# An antibody Fv against CutA

The target is the divalent-cation tolerance protein CutA from Enterobacterales.

Target sequence: MSDRPVCDVVVILCTAPDESCAQRLAKLLLEMQLAACVTLLPGAQSLYYWEGRLEQQTEVQMLIKSDISHQQALLAHLKHHHPYETPELLVLPVVGGDSDYLTWLNASLR

Starting Fv, numbered sequentially along each chain: VH: QVQLQESGPGLVKPSQTLSLTCSFSGFPLRRYKQYIGWIRQPSGKGLEWLAHILNSGTAYYNPSLKSRLTISKDTSKNQVSLKITSVTAADTAVYFCAHSGIDGVAFAYWGQGTLVTVSS VL: DIQMTQSTSSLSASVGDRVTITCRASQSIAFFLNWYQQKPGKAVKLLIYYADELESGVPSRFSGSGSGTDYTLTISSLQQEDFATYFCQQDLGVPYTFGQGTKLEIK

A model of the two together, with the target as the first chain:
């Protein structure tokens, strides 16, 4: 069975260098009503190669709940205000969920 | 040690192009954004942001002066330049360059400023 | 454009006083508010960024607070070296804009 997405909800993944930064970015998105909810997961370890060296950073993983119609503005504000030159900005489509939660999420967006 | 130094002409005649250069050092490369901007202060007045340029080359301009401003960088010389065309007496000010610093926010480091007078 | 207003242009206080300098934005700036100190003959100094974050090397007597459109810089116990002009600045959006400045004069 191949279903269309039941909703236009997305989760955006974005990492921040510390909790203070993550909270500032989350408050910006919520105040602008570009996100319904932002979940912050401190203690993330990010490993990657940068200029040929293996880097390891302690970061905060942000899980940003929004929808397709707000996605472009959300990504633009995150990129502009993020302290990293090239921040993690990944969009994950939501293929389904609890109807009451999804209804609340859509109603929280402007 | 962090250093920022403005260089400019001192005196410019009306309608000419004002060229400013910011020489900088002591800012280690980081994953964080780094940018250098220009802020000016006319005598007895407040601060006015003019433009800034990121290490990536992306530039932002004050819309009220945008058609007259060009900001550019020369990575090999650690220099950022600002040009202001068609100057008038209203462009008389102290011009500061400023660097974002380690967190990629605000203007954490400022030069001493250079006075530019527009007079015939 | 976002306009920044510092309604007090000059303020007098004595050493040891608690001083509060206010700044108002024409629209919400979501904590994207910085404070700078300018002294004659010295480079401008960043004190506070993101409304309440203390820049490295700045004495702990300086603090920032506020939300939405209204922000404050507080000096908890004024020192002789705090005689300066203080500017707020928003960096939520281009053009970045500054308040007019508040000159702090020590009695």
């Amino acid at each position: 069975m191949s279903d269309r997405p039941v909703c236009d909800v997305v989760v955006i993944l974005c990492t921040a260098p510390d909790e203070s930064c993550a909270q500032r970015l989350a408050k910006l998105l919520l105040e602008m009503q570009l996100a319904a909810c932002v979940t912050l997961l401190p203690g993330a370890q990010s490993l990657y190669y940068w200029e040929g060296r293996l880097e390891q950073q302690t970061e905060v993983q942000m899980l940003i709940k929004s929808d397709i119609s707000h996605q472009q503005a959300l990504l633009a504000h995150l990129k502009h205000h993020h302290p990293y030159e090239t921040p993690e900005l990944l969009v994950l489509p939501v293929v389904g969920g609890d109807s009451d939660y999804l209804t609340w999420l859509n109603a929280s967006l402007r | 040690q962090v250093q920022l130094q403005e260089s400019g002409p001192g005196l410019v005649k009306p309608s000419q192009t004002l060229s400013l250069t910011c020489s900088f050092s002591g800012f280690p490369l980081r994953r964080y954004k780094q940018y250098i901007g220009w802020i000016r202060q006319p005598s007895g007045k407040g601060l006015e942001w003019l433009a800034h340029i990121l290490n990536s080359g992306t530039a932002y301009y004050n819309p009220s002066l945008k058609s007259r401003l060009t900001i550019s960088k020369d990575t090999s010389k650690n220099q950022v330049s600002l040009k202001i065309t068609s100057v008038t007496a209203a462009d008389t000010a102290v011009y500061f360059c400023a660097h974002s610093g380690i967190d990629g926010v605000a203007f954490a480091y400022w030069g001493q400023g250079t006075l530019v007078t527009v007079s015939s | 454009d976002i306009q920044m207003t510092q309604s007090t242009s000059s303020l007098s206080a004595s050493v040891g006083d608690r001083v509060t300098i206010t700044c108002r934005a024409s629209q919400s700036i979501a904590f994207f508010l910085n404070w700078y100190q300018q002294k004659p003959g010295k480079a401008v100094k960043l004190l506070i960024y993101y409304a309440d974050e203390l820049e490295s090397g700045v004495p702990s007597r300086f603090s920032g607070s506020g939300s939405g459109t209204d922000y404050t810089l507080t000096i908890s116990s004024l020192q002789q070296e705090d005689f300066a002009t203080y500017f707020c600045q928003q960096d939520l959006g281009v053009p970045y804009t500054f308040g007019q400045g508040t000159k702090l004069e020590i009695k």

All structures and changes in binding described here are computed, and none has been confirmed by measurement.

## The light-chain loops and the target segment around His81

Round 1 changes L:phenylalanine 32 to alanine in CDR-L1 (H: and L: mark the binder's heavy and light chains, and target residues carry no prefix). Provided this substitution is present, the binder's hold on the target is predicted to tighten.

L:Phe32 rests against Leu28 and His81, whereas alanine only grazes His81. Elsewhere, L:Phe31 gains contact with Glu31 and L:Leu92 with Met32, while H:Tyr60 leaves His80. Removing the ring may let the neighbouring residues settle closer to the target. L:Ala32 enters the parent sequence, the best design so far, on which each new round builds.

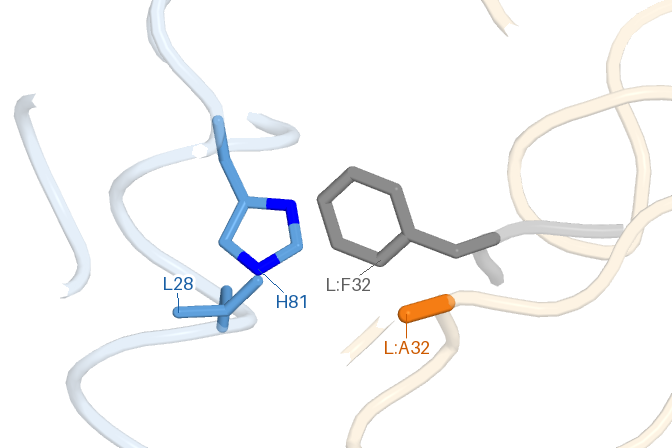
L:Phenylalanine 32 to alanine, with the old side chain in gray, the new one in orange, and target residues Leu28 and His81 in blue. In every panel, a dashed line is a polar contact in that particular model; some don't hold up in repeat predictions, and the text doesn't count them.

In round 2, it is through H:lysine 33 to tyrosine, in CDR-H1, that the binder is modified, and its predicted affinity falls sharply. H:Lys33 donates hydrogen bonds to the backbone of Lys79, His80 and His82, where a target helix ends. It also makes a backbone-to-backbone hydrogen bond with Pro83 and lies against Pro83, Tyr84 and Glu85.

The exposed carbonyls at a helix's C-terminal end suit a positive ammonium group, which tyrosine lacks. The variant cannot be placed reliably on the target, so this explanation is inferred from the lysine's contacts alone. The parent sequence stands.

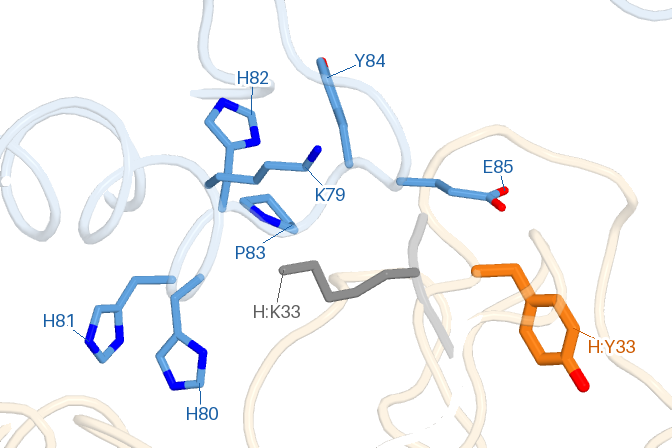
H:Lysine 33 to tyrosine, beside the target segment from Lys79 to Glu85.

Round 3 examines L:leucine 92 to phenylalanine in CDR-L3. Modelled binding is essentially unaffected by it. Leucine touches Met32 and hydrogen-bonds through its backbone to His81. Phenylalanine keeps Met32 and adds His77 but loses that bond, so the gain and loss may cancel. Leucine stays.

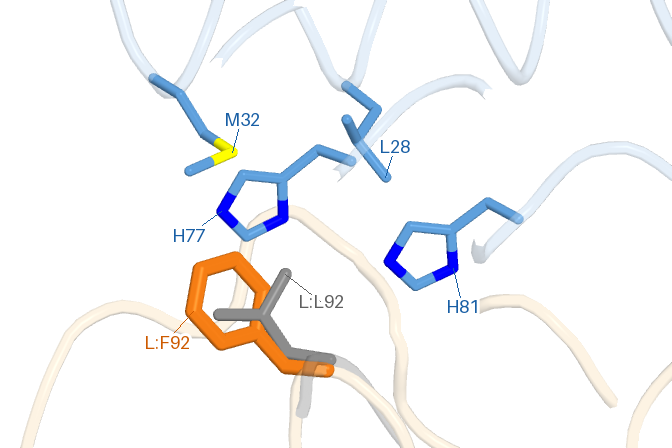
L:Leucine 92 to phenylalanine, among target residues Leu28, Met32, His77 and His81.

In round 4, the model says H:lysine 33 to glutamine weakens the interface. Glutamine retains the hydrogen bond to the His82 backbone and the main-chain link to Pro83, and it still lies against Tyr84 and Glu85. The bonds to Lys79 and His80 disappear. A neutral amide appears to replace only part of what the charged amine supplies, and it is not adopted.

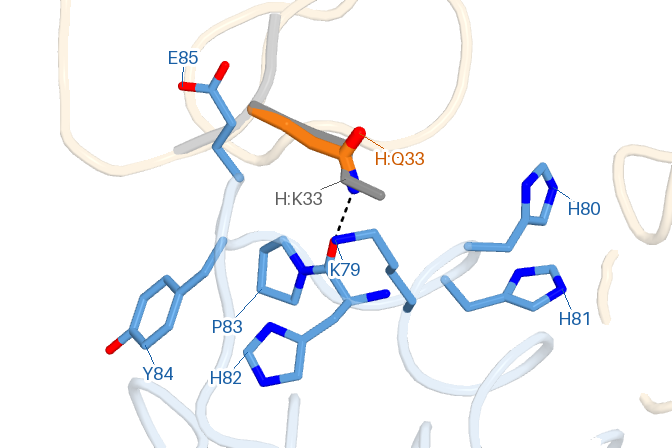
H:Lysine 33 to glutamine, with target residues Lys79 through Glu85.

Round 5 makes the substitution H:lysine 33 to leucine, after which computed affinity is greatly reduced. Only the main-chain link to Pro83 and the contact with Glu85 survive. Leucine's side chain cannot donate a hydrogen bond, which probably leaves the carbonyls at the helix end without a partner and would explain why it fares worse than glutamine. Lysine is retained.

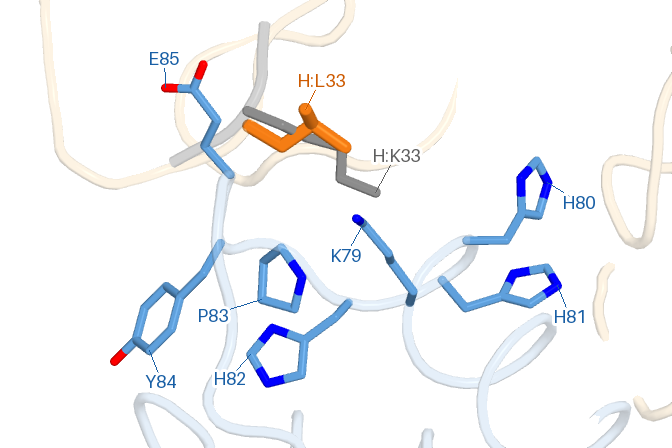
H:Leucine replacing lysine 33, near target residues including Lys79, His80, His82 and Pro83.

## Along CDR-H1 and across to CDR-L2

The round 6 change, H:glutamine 34 to isoleucine in CDR-H1, is predicted to be about neutral for binding. Glutamine only brushes Glu85, and isoleucine has no lasting contact with the target. A hydrogen bond between L:Glu53 and Ser20 also disappears, at no evident cost. Although it adjoins H:Lys33, this side chain seems to contribute little, and the parent sequence is unchanged.

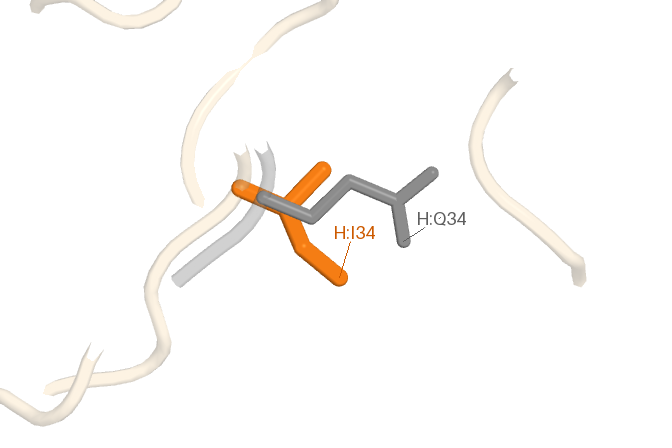
H:Glutamine 34 to isoleucine, with no target residue near enough to be drawn.

Round 7 changes L:tyrosine 50 to alanine in CDR-L2. With this substitution present, the binder's hold is expected to stay about the same. Tyrosine lies against Arg24 and Leu28 and hydrogen-bonds to the backbone of both, while alanine keeps only a contact with Arg24. H:Tyr32 also loses Pro17, and L:Leu92 loses its backbone bond to His81.

The contacts do not explain why these losses cost so little, a reminder that a well-connected residue need not be essential. The substitution is not carried forward.

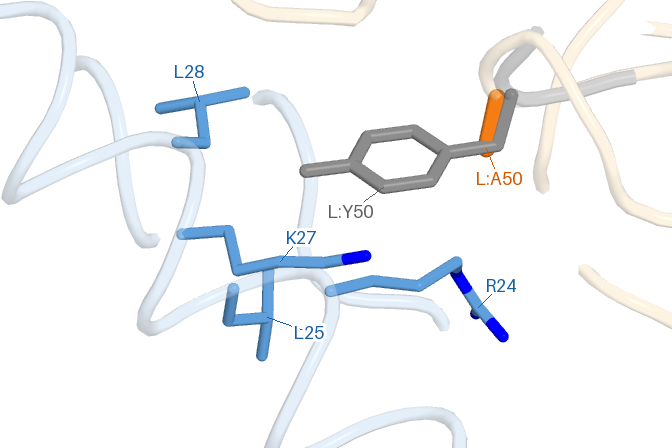
L:Tyrosine 50 to alanine, facing target residues Arg24, Leu25, Lys27 and Leu28.

Round 8 modifies the binder through H:lysine 33 to methionine, and its predicted affinity drops steeply. Like leucine, methionine keeps just the main-chain bond to Pro83 and the contact with Glu85. The comparison is instructive because methionine is unbranched and flexible, much like lysine, but has no charged tip. Shape alone therefore seems insufficient at this helix end, and the parent sequence keeps lysine.

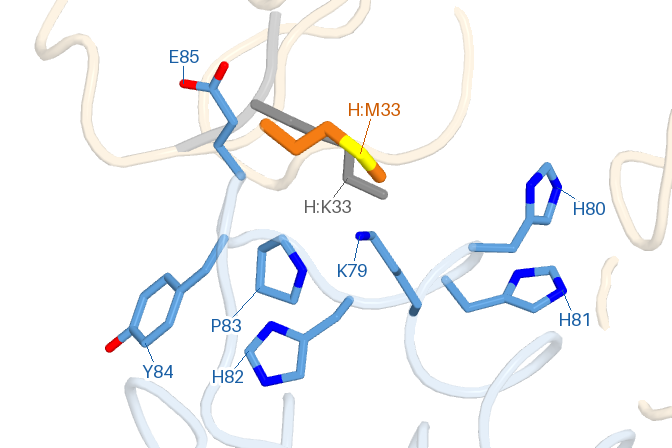
H:Lysine 33 to methionine, alongside target residues Lys79 through Glu85.

Round 9 examines H:tyrosine 35 to arginine, also in CDR-H1. Modelled binding is enhanced by it. Tyrosine has no persistent target contact, and arginine only just reaches His80.

Most of the differences lie elsewhere. H:Asn55 meets Glu85, the backbone of H:Asp103 bonds to Arg24, and H:Arg30 approaches the like-charged Arg53. Meanwhile H:Tyr32 loses Pro17, L:Ala30 loses Leu28, and L:Glu53 loses its bond to Ser20. Extra positive charge near the helix end may help, but these mixed shifts do not establish a cause. H:Arg35 joins L:Ala32 in the parent sequence.

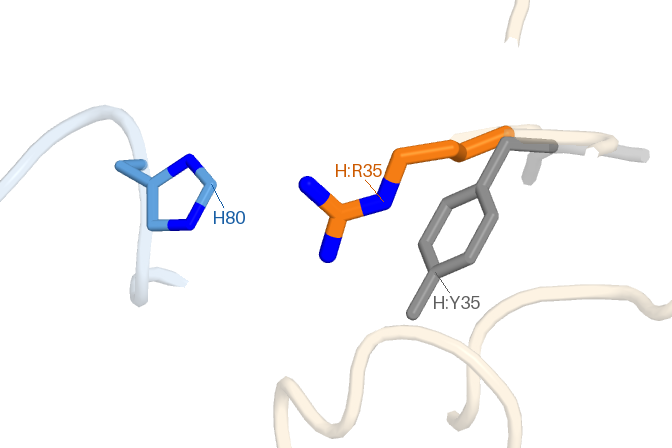
H:Tyrosine 35 to arginine, near target residue His80.

## Lightly contacting positions in CDR-H3, CDR-L1 and CDR-H2

In round 10, the model says H:isoleucine 102 to leucine, in CDR-H3, leaves the interface about as strong as before. Both side chains make only glancing contact with Pro83. Moving a branch point preserves size and hydrophobicity, and probably matters little where the contact is so loose. Isoleucine stays.

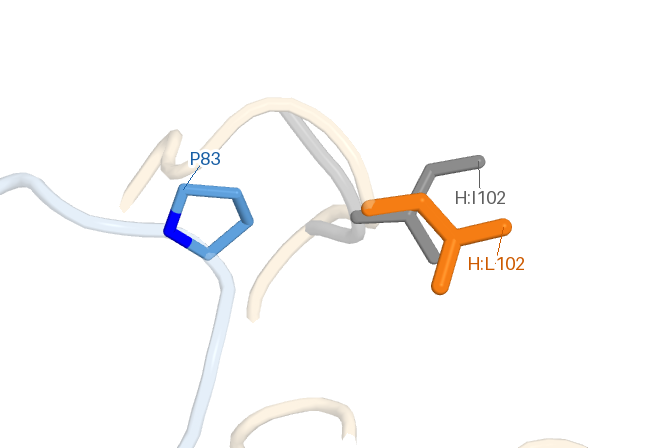
H:Isoleucine 102 to leucine, beside target residue Pro83.

After L:alanine 32 to isoleucine in round 11, computed affinity is reduced. Alanine scarcely reaches Leu28, whereas isoleucine presses against it, and L:Phe31 gains contacts with Arg24 and Leu28. On the heavy chain, however, H:Asn55 leaves Glu85, and H:Arg30 loses its salt bridge to Glu55 as well as its proximity to Arg53.

One reading is that bulk here shifts the whole Fv, buying local packing at the expense of distant interactions. That agrees with the benefit of removing phenylalanine in round 1. Alanine is retained.

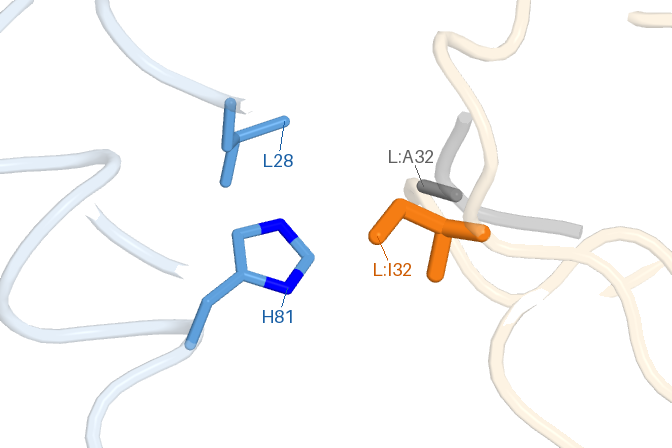
L:Alanine 32 to isoleucine, with target residues Leu28 and His81.

The round 12 change, H:asparagine 55 to glutamine in CDR-H2, is roughly neutral for predicted binding. Either amide rests against Glu85, so the extra methylene finds no new partner. H:Lys33 loses its contact with Glu85 and H:Asp103 its backbone bond to Arg24, apparently with little penalty. The parent sequence keeps asparagine.

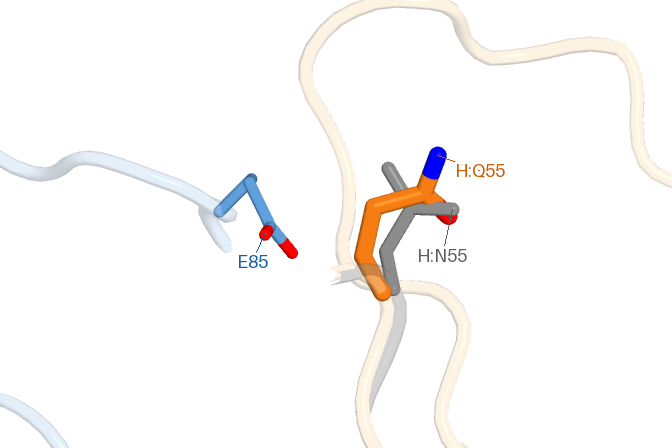
H:Asparagine 55 to glutamine, next to target residue Glu85.

Round 13 changes H:glycine 104 to arginine in CDR-H3. With arginine present, the binder's hold is predicted to remain much as it was. Glycine skims His81 and Pro83, while arginine finds no stable partner on the target.

L:Tyr50 gains hydrogen bonds to the backbone of Arg24 and Leu28, along with packing against Leu28. In exchange, H:Lys33 loses its bond to His80 and its contact with Pro83, and H:Asn55 leaves Glu85. The light chain's gains may offset the heavy chain's losses. Glycine stays.

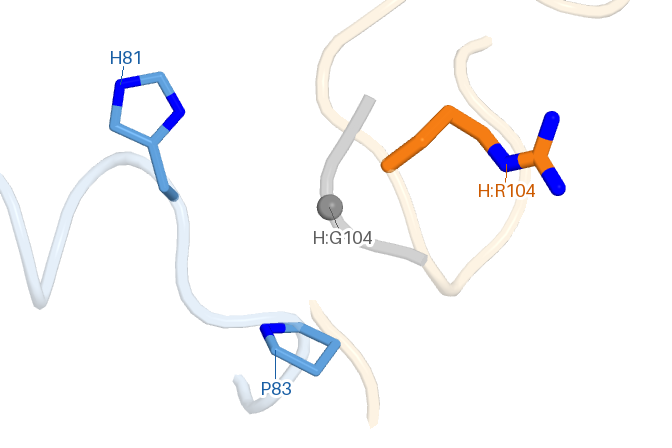
H:Glycine 104 to arginine, near target residues His81 and Pro83.

In round 14, it is through H:serine 100 to asparagine, in CDR-H3, that the binder is modified, and its predicted affinity rises. Neither residue makes sustained contact with the target, so the effect is presumably indirect.

Further along the loop, H:Val105 now lies against His80 and His81, and in CDR-H2 the backbone of H:Ser56 bonds to Glu85. H:Lys33 gives up packing against Pro83 and Glu85 but keeps its hydrogen bonds, and H:Asn55 loses Glu85. Asparagine may favor a loop shape that presents the valine to the histidines. H:Asn100 is added to the parent sequence.

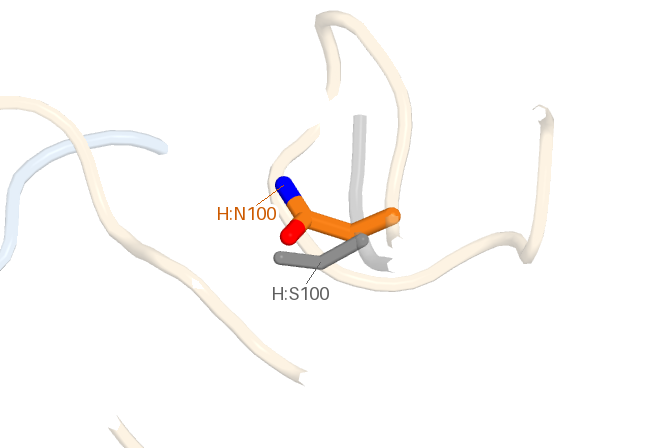
H:Serine 100 to asparagine, with no target residue close enough to appear.

## The light chain and the target surface from Ser20 to Met32

Round 15 examines L:glutamate 53 to tryptophan in CDR-L2. Modelled binding is greatly diminished by it. Glutamate lies against Arg24 and forms a salt bridge with it. Tryptophan touches both Ser20 and Arg24 but offers no complementary charge.

H:Arg35, H:Val105 and L:Asp91 also lose their interactions with His80, although L:Tyr96 gains a hydrogen bond to it and H:Tyr32 meets Pro17. The lost salt bridge and the disturbance around His80 probably both contribute. Glutamate is retained.

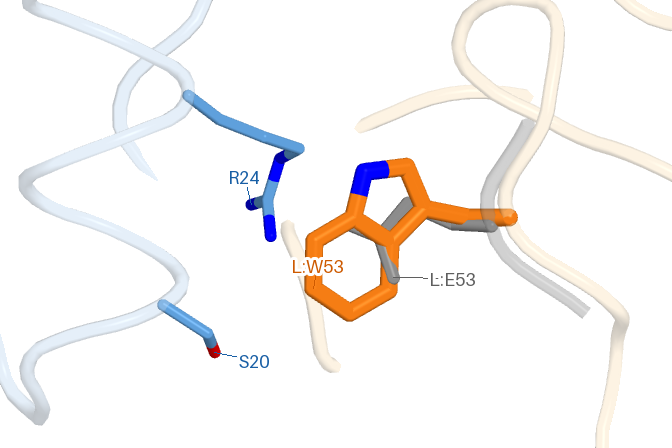
L:Glutamate 53 to tryptophan, facing target residues Ser20 and Arg24.

In round 16, the model says L:phenylalanine 31 to tryptophan, in CDR-L1, severely weakens the interface. Both rings rest on Lys27 and Glu31, so the local contacts do not account for the result.

Elsewhere, L:Ala30 loses Met32, L:Tyr50 loses its bond to the Leu28 backbone, and H:Val105 leaves His80. A salt bridge forms between H:Asp103 and Arg24, and a hydrogen bond between L:Tyr96 and His80. The larger ring may unseat its neighbours by more than these gains repay. Phenylalanine stays.

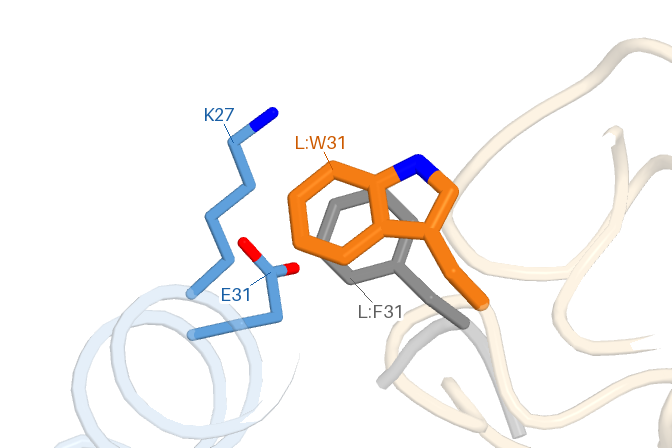
L:Phenylalanine 31 to tryptophan, with target residues Lys27 and Glu31.

After L:alanine 32 to glutamine in round 17, predicted affinity is reduced. Alanine makes only faint contact with His81, while glutamine fits against Leu28 and His81 and hydrogen-bonds to the latter. L:Tyr96 gains a bond to His80, but H:Val105 loses His80 and L:Ala30 loses Met32.

Aromatic, aliphatic and polar side chains at this position all make more direct contact than alanine, and all fare worse. Size is therefore the likeliest common cause. The parent sequence keeps alanine.

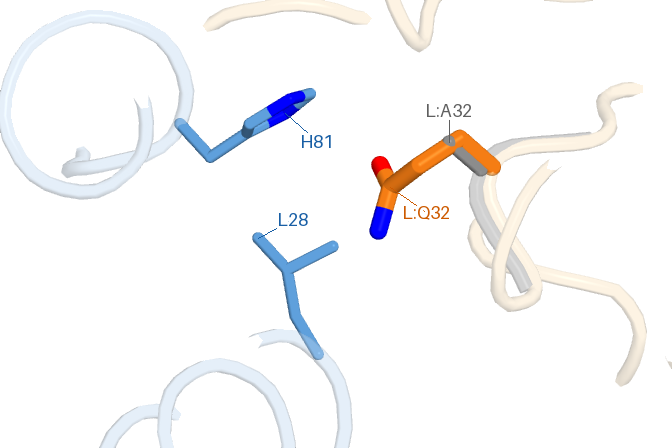
L:Alanine 32 to glutamine, beside target residues Leu28 and His81.

## The interface as a whole

The best design is the one from round 14, which is predicted to bind far better than the starting Fv. It combines L:phenylalanine 32 to alanine, H:tyrosine 35 to arginine and H:serine 100 to asparagine.

Final sequence: VH: QVQLQESGPGLVKPSQTLSLTCSFSGFPLRRYKQRIGWIRQPSGKGLEWLAHILNSGTAYYNPSLKSRLTISKDTSKNQVSLKITSVTAADTAVYFCAHNGIDGVAFAYWGQGTLVTVSS VL: DIQMTQSTSSLSASVGDRVTITCRASQSIAFALNWYQQKPGKAVKLLIYYADELESGVPSRFSGSGSGTDYTLTISSLQQEDFATYFCQQDLGVPYTFGQGTKLEIK

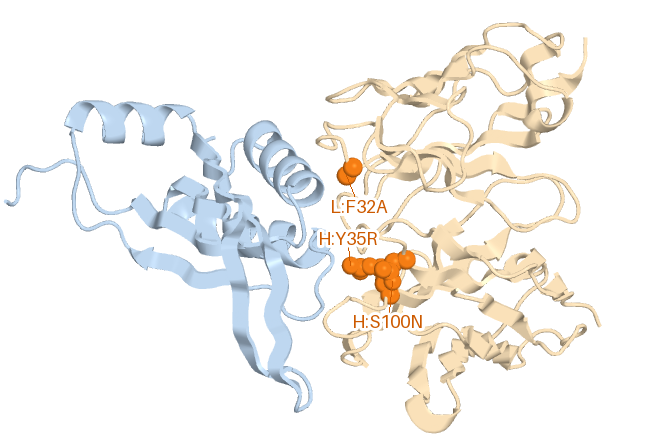
The whole final complex, with the target in pale blue, the binder in pale orange, and the side chains that differ from the start as orange spheres.

The predictions favor positively charged hydrogen-bond donors at the target's helix end. H:Lys33 addresses the backbone of Lys79, His80 and His82, and in the final design H:Arg35 also bonds to the His80 backbone. Around them, H:Val105, L:Asp91, L:Leu92 and L:Tyr96 engage His80 or His81, with H:Asn100 apparently helping indirectly. H:Arg30 and H:Arg31 form salt bridges with Glu55 and Glu59 respectively, and H:Tyr32 covers Pro83 and Tyr84, although no round tests these positions.

On the light chain, the predictions favor an acidic L:Glu53 opposite Arg24, a ring the size of L:Phe31 against Lys27 and Glu31, and a small L:Ala32. The substitutions tried at H:Gln34, H:Asn55, H:Ile102, H:Gly104, L:Tyr50 and L:Leu92 make little computed difference. The predictions argue against replacing H:Lys33 with a neutral residue, enlarging L:Ala32, or putting tryptophan in place of L:Phe31 or L:Glu53, even where a larger side chain touches more of the target.